# Reading a minibinder's interface with a response regulatory domain

The target, a response regulatory domain-containing protein: MLTHPVVSIVDDDSSVRLATRSLVRSLGWDVRVYESAEAFLDADEVADVACIISDVQMPGLSGLEMYECLLERGTAPPVIFITSFPSEATLRHAMKLGAICVFSKPVDPAAIEQRLEDLDPSRA

The starting minibinder, 63 residues long: SEKIKEIVKDFLKLVKQHIIDLKEDLDAIPGGDPKKIIKTIKDHGKLLGYGISMFTNRIKKNQ

A model of the two together, with the target as the first chain:
Amino acid sequence: MLTHPVVSIVDDDSSVRLATRSLVRSLGWDVRVYESAEAFLDADEVADVACIISDVQMPGLSGLEMYECLLERGTAPPVIFITSFPSEATLRHAMKLGAICVFSKPVDPAAIEQRLEDLDPSRA
Amino acid sequence: SEKIKEIVKDFLKLVKQHIIDLKEDLDAIPGGDPKKIIKTIKDHGKLLGYGISMFTNRIKKNQ
């Protein structure tokens, strides 16, 4: 039951995290931000999450490892990954986990807008 | 070009949201602590740089 859906942003770089928050808010979404994969997993706030936008390479747990944990919990929302260093291995791993897509940084605002528009809670 | 004008329009929309977000973050500082205000402004300055990169990359892709 998504009464007030949220986009959760996970990125250890404050400039990327805050810029992504402003971008997603400008598209009309409510946003929560987290500084690390561990902070997101510890908060365990996924019931109202329509999408996660996560960095891949972070200190500690990577975004891919974070999403594996969510899948093991049975609570994984849709995820979009972003990365400064796209690679075939990263793309293959993300798609194996069922990610919506992987974007290189800096992310294209139009691509983010399109993917979020495709996430329609009414289809559930 | 029309594509560049659309990118600029989208950038200005982001800048407007950035200003709203900065005001919210500043208003959340208890008692208006000057050191926290300075830190918040500096953090948002770095945010602006990343936001510029998002849109300059989009312009480059349309060249």

The site combines a target helix, bearing nonpolar Leu18, Ala19 and Leu23 alongside charged Arg21 and Arg25, with the region around Pro106 and Pro109. Two binder helices lie against it. All structures and outcomes here are computed, and none has been confirmed by experiment. Each round mutates the parent, the best design so far, and is compared with it.

## The polar edge and neighboring nonpolar contacts

Does changing binder Asp21 to Arg raise affinity, lower it or leave it alone? It lowers predicted affinity. In the parent, this first-helix aspartate forms a hydrogen bond with target Ser22 and a salt bridge with target Arg25. The variant cannot be placed reliably, but reversing the charge plausibly turns attraction into repulsion.

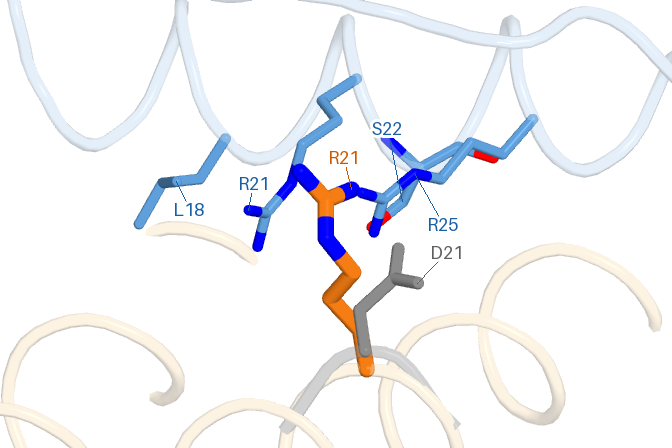
Asp21 to Arg, overlaid on the parent's pose, with the old side chain gray, the new one orange and target Leu18, Arg21, Ser22 and Arg25 blue. Throughout, dashed lines are the polar contacts of just the one model drawn; the text follows the consensus of the predictions, so the two can differ.

With binder Asp25 changed to Tyr, would the grip be firmer? No, the predicted grip is weaker. Asp25, a turn further along, pairs with target Arg21. Tyrosine's contacts are uncertain, but a neutral ring cannot reproduce that salt bridge.

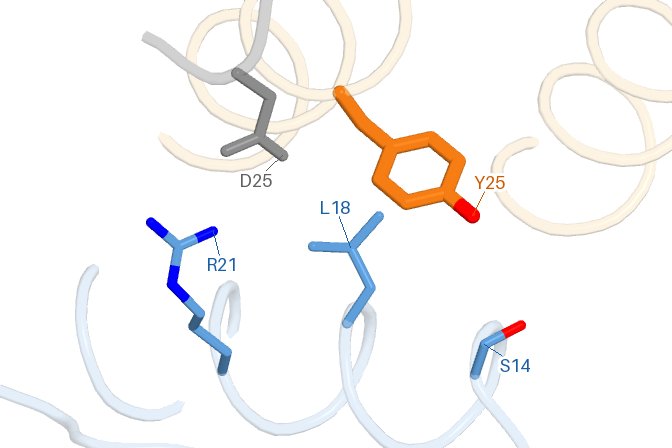
Asp25 to Tyr, with target Ser14, Leu18 and Arg21.

Is it worth changing binder Tyr50 to His and Phe55 to Arg together? No, predicted binding is worse. On the second helix, Tyr50 covers target Val16, Ala19 and Pro106, while Phe55 meets target Pro109. More polar replacements probably suit this surface poorly, though the variant's placement is unresolved and neither mutation can be blamed alone.

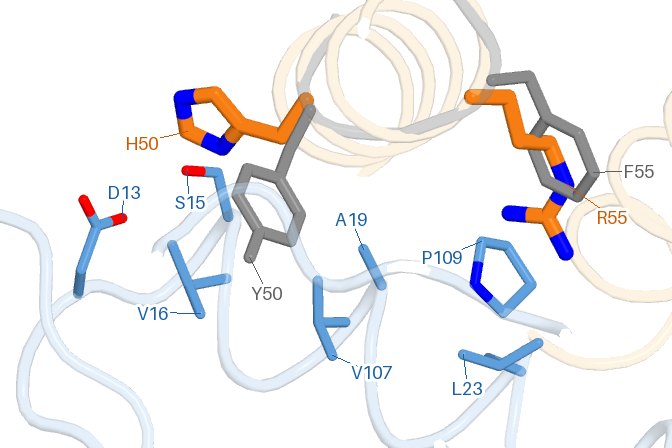
Tyr50 to His and Phe55 to Arg on the parent's pose, with target Val16, Ala19 and Pro109.

Would binding suffer on changing binder Asp21 to Tyr and Asp25 to Asn? Yes, it is expected to. The pair removes the charges that engage target Arg25 and Arg21, respectively. That loss is a likely cause, although no dependable structure shows the new contacts.

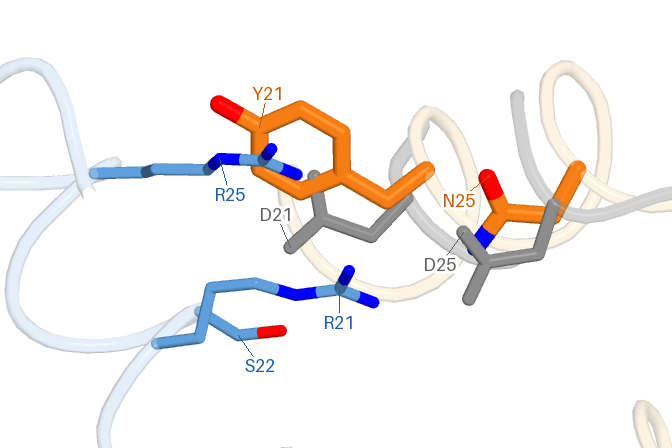
Asp21 to Tyr and Asp25 to Asn on the parent's pose, with target Arg21, Ser22 and Arg25.

How does changing binder Lys13 to Gln affect affinity? Computed affinity falls. This first-helix lysine rests against target Ser26 and hydrogen bonds to its backbone. The shorter, uncharged glutamine may serve less well there, but its position is uncertain.

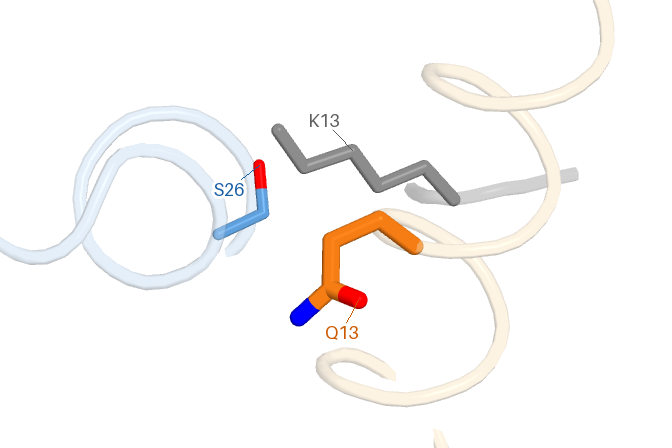
Lys13 to Gln, with target Ser26.

Would the binder hold more firmly with its Leu14 changed to Lys? No, less firmly, according to the prediction. From the first helix, Leu14 lies against target Ser22 and Leu23. The variant has no trustworthy placement, perhaps because burying a charge beside a leucine is costly.

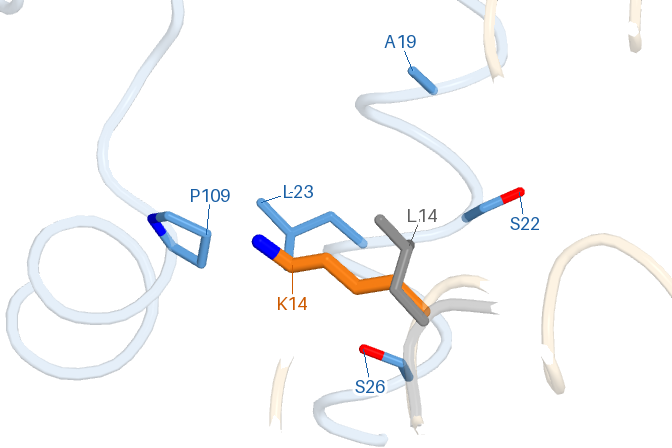
Leu14 to Lys on the parent's pose, with target Ala19, Ser22 and Leu23.

Is binder Gln17 to Phe worth pursuing? No, modelled binding weakens. Gln17 sits on the first helix among target Ser22, Arg25 and Ser26. These polar neighbors probably accommodate a flexible amide better than a bulky ring, whose contacts remain unresolved.

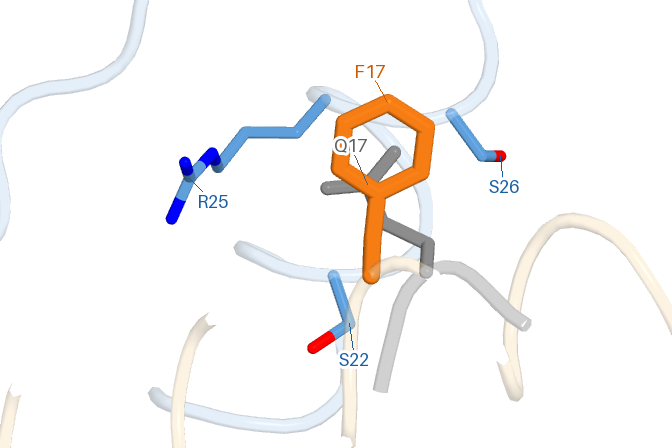
Gln17 to Phe, with target Ser22, Arg25 and Ser26.

Would changing binder Asp21 to Leu and His44 to Arg hurt binding? Yes, predicted binding suffers. Leucine cannot keep the aspartate's bonds to target Ser22 and Arg25. His44, on the second helix, only grazes target Leu18 and Arg21, and arginine there could add repulsion. With the variant's placement uncertain, either mutation or both may be responsible.

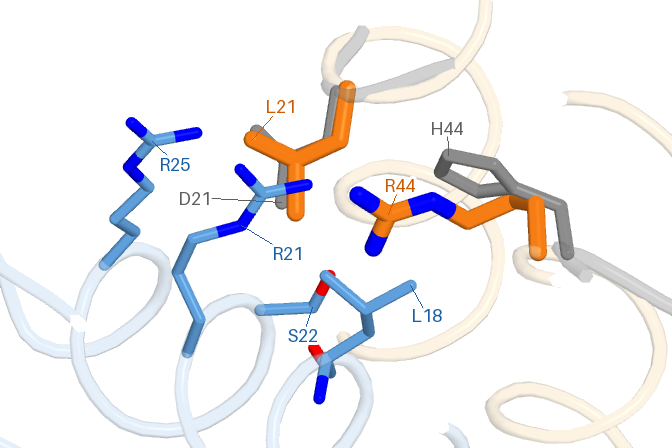
Asp21 to Leu and His44 to Arg on the parent's pose, with target Leu18, Arg21, Ser22 and Arg25.

Is binder Asp25 to Phe helpful, harmful or neutral for affinity? It is predicted to be harmful. Phenylalanine offers no negative charge to target Arg21, and no reliable arrangement emerges to show anything replacing the salt bridge.

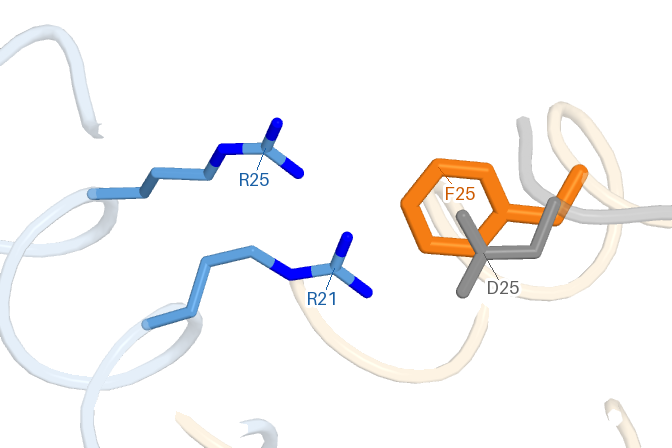
Asp25 to Phe on the parent's pose, with target Arg21 and Arg25.

Would changing binder Asp25 to Ala tighten the hold? No, the computed hold loosens, and the starting design remains the parent. Alanine also gives up the bridge to target Arg21, leaving the complex poorly defined. Since small and large replacements both fare worse, lost charge is a likelier explanation than crowding.

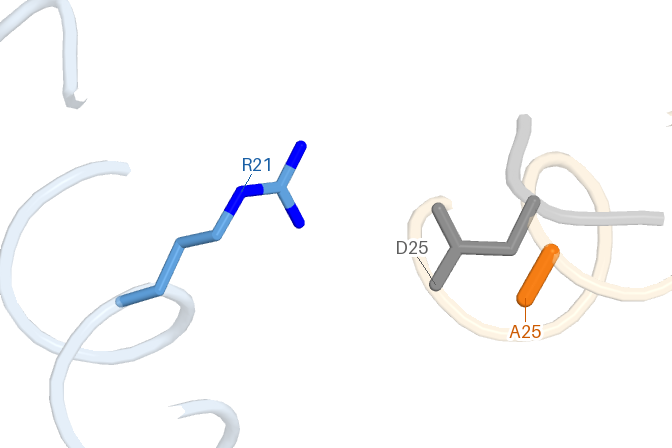
Asp25 to Ala, with target Arg21.

## Around target Leu23 and Pro109

Are binder Asp10 to Phe and Arg58 to Leu worth pursuing together? Yes, predicted binding is far better, and this variant becomes the parent. On the first helix, Asp10 has no consistent partner, whereas Phe10 reaches target Leu23, Leu27, Pro109 and Glu113. On the second, Arg58 merely brushes target Asp108 and Pro109, whereas Leu58 settles against Pro109 and Ala110.

Covering more nonpolar surface probably explains the gain, though the two contributions cannot be separated. It comes despite the loss of binder Lys13's hydrogen bond to the backbone of target Ser26.

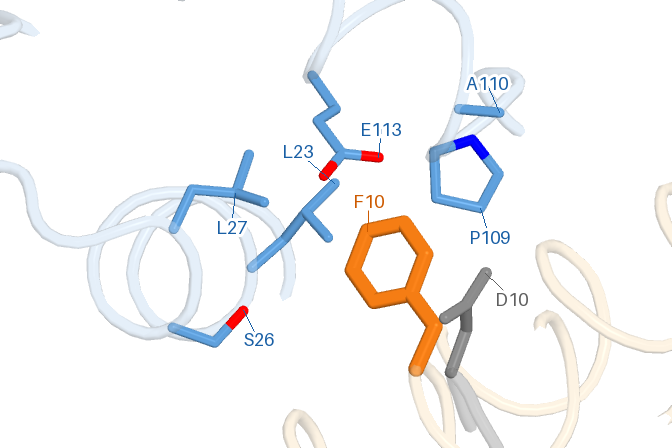
Asp10 to Phe, with target Leu23, Leu27, Pro109 and Glu113.

Does binding suffer on changing binder Leu14 to Thr and Asp21 to Lys? Yes, the predicted loss is large, and the binder's position becomes uncertain. Threonine brings a hydroxyl where leucine meets target Ser22 and Leu23, while lysine replaces the acid facing target Arg25 with a positive charge. Either could do the damage.

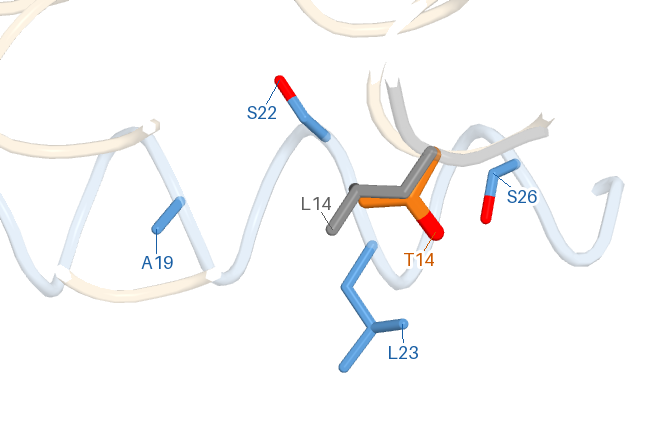
Leu14 to Thr on the parent's pose, with target Ala19, Ser22, Leu23 and Ser26.

Which way does binder Leu14 to Val move affinity? Predicted affinity rises greatly, and valine is carried forward. It keeps the contact with target Leu23 and drops the one with Ser22. A lost contact does not itself explain the gain, but a smaller side chain that stays nonpolar may let the helices sit together more comfortably.

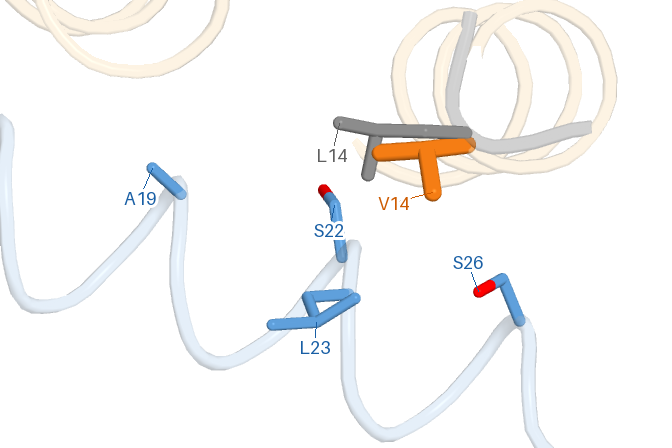
Leu14 to Val, with target Ala19, Ser22, Leu23 and Ser26.

Would the binder grip harder with its Phe55 changed to Tyr? No, the modelled grip is far weaker, so Phe55 stays. Both rings touch target Pro109, and binder Leu47 even gains contact with target Ser15, so the contacts leave the drop unexplained. The added hydroxyl may be poorly tolerated in nonpolar surroundings.

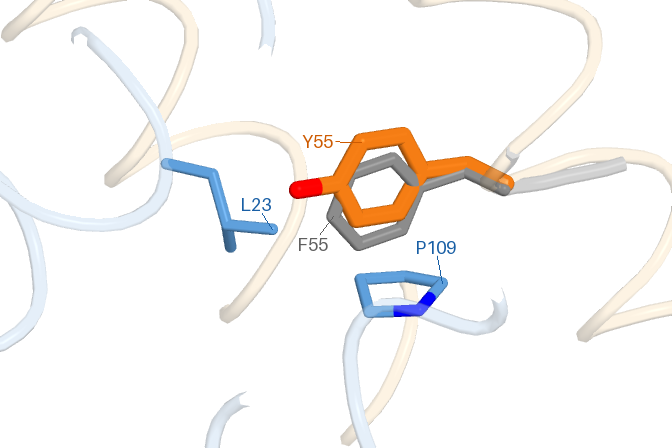
Phe55 to Tyr, with target Leu23 and Pro109.

Is binder Leu58 to Tyr worth keeping? No, it is predicted to bind worse, and the parent retains leucine. Either side chain meets target Pro109 and Ala110, and binder Leu47 again picks up target Ser15. The contacts reveal no cause, though leucine's more compact shape may fit better.

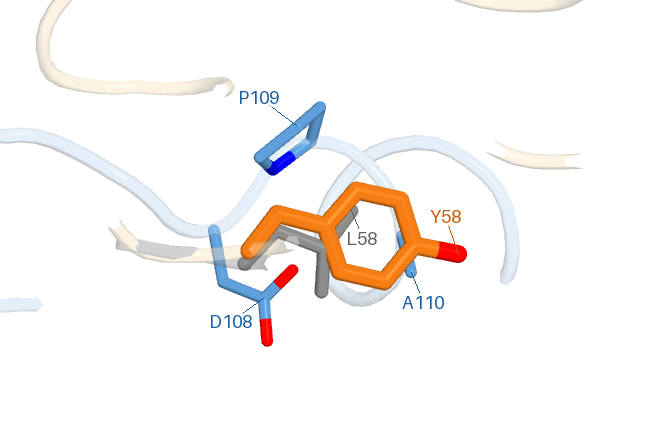
Leu58 to Tyr, with target Asp108, Pro109 and Ala110.

## Around target Leu18 and Ala19

If binder Leu47 is changed to Ala, does binding suffer? No, predicted binding improves greatly, and the mutation is kept. This second-helix leucine contacts target Leu18 and Ala19. Alanine keeps both and adds target Ser15, while binder Met54 newly reaches target Leu23. Broader contact from a smaller residue suggests that trimming it lets the helix sit closer.

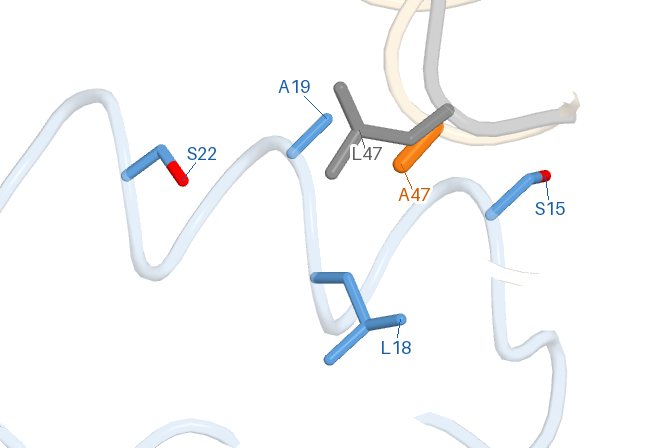
Leu47 to Ala, with target Ser15, Leu18, Ala19 and Ser22.

## The whole interface

The best design of the series carries Asp10 to Phe, Leu14 to Val, Leu47 to Ala and Arg58 to Leu. Its interface is modelled with confidence, and its predicted binding is far better than the starting design's.

Its sequence: SEKIKEIVKFFLKVVKQHIIDLKEDLDAIPGGDPKKIIKTIKDHGKALGYGISMFTNLIKKNQ

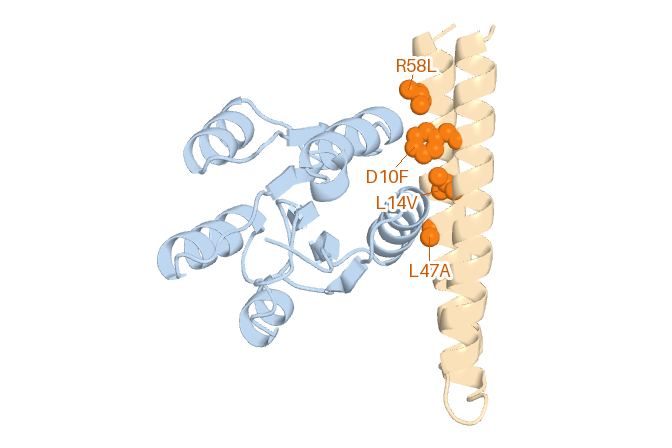
The final complex, with the target pale blue, the binder pale orange and side chains that differ from the start as orange spheres.

What does this target want from a binder? The predictions favor nonpolar coverage around target Leu23 and Pro109, supplied by binder Phe10, Met54, Phe55 and Leu58, with binder Tyr50 spanning target Val16, Ala19 and Pro106. Where binder positions 14 and 47 face the target helix, they favor the smaller nonpolar side chains of valine and alanine, respectively, over leucine.

Along the polar edge, they favor acids at binder positions 21 and 25, opposite target Arg25 and Arg21, and keeping binder Lys13 and Gln17. Binder Glu24 and Lys61 add modelled salt bridges to target Arg25 and Asp108, though no round tests them. The changes to avoid in the binder, on these predictions, are removing the acid at 21 or 25, adding charge at 14 or polarity at 55, and placing a bulky ring at 17 or 58.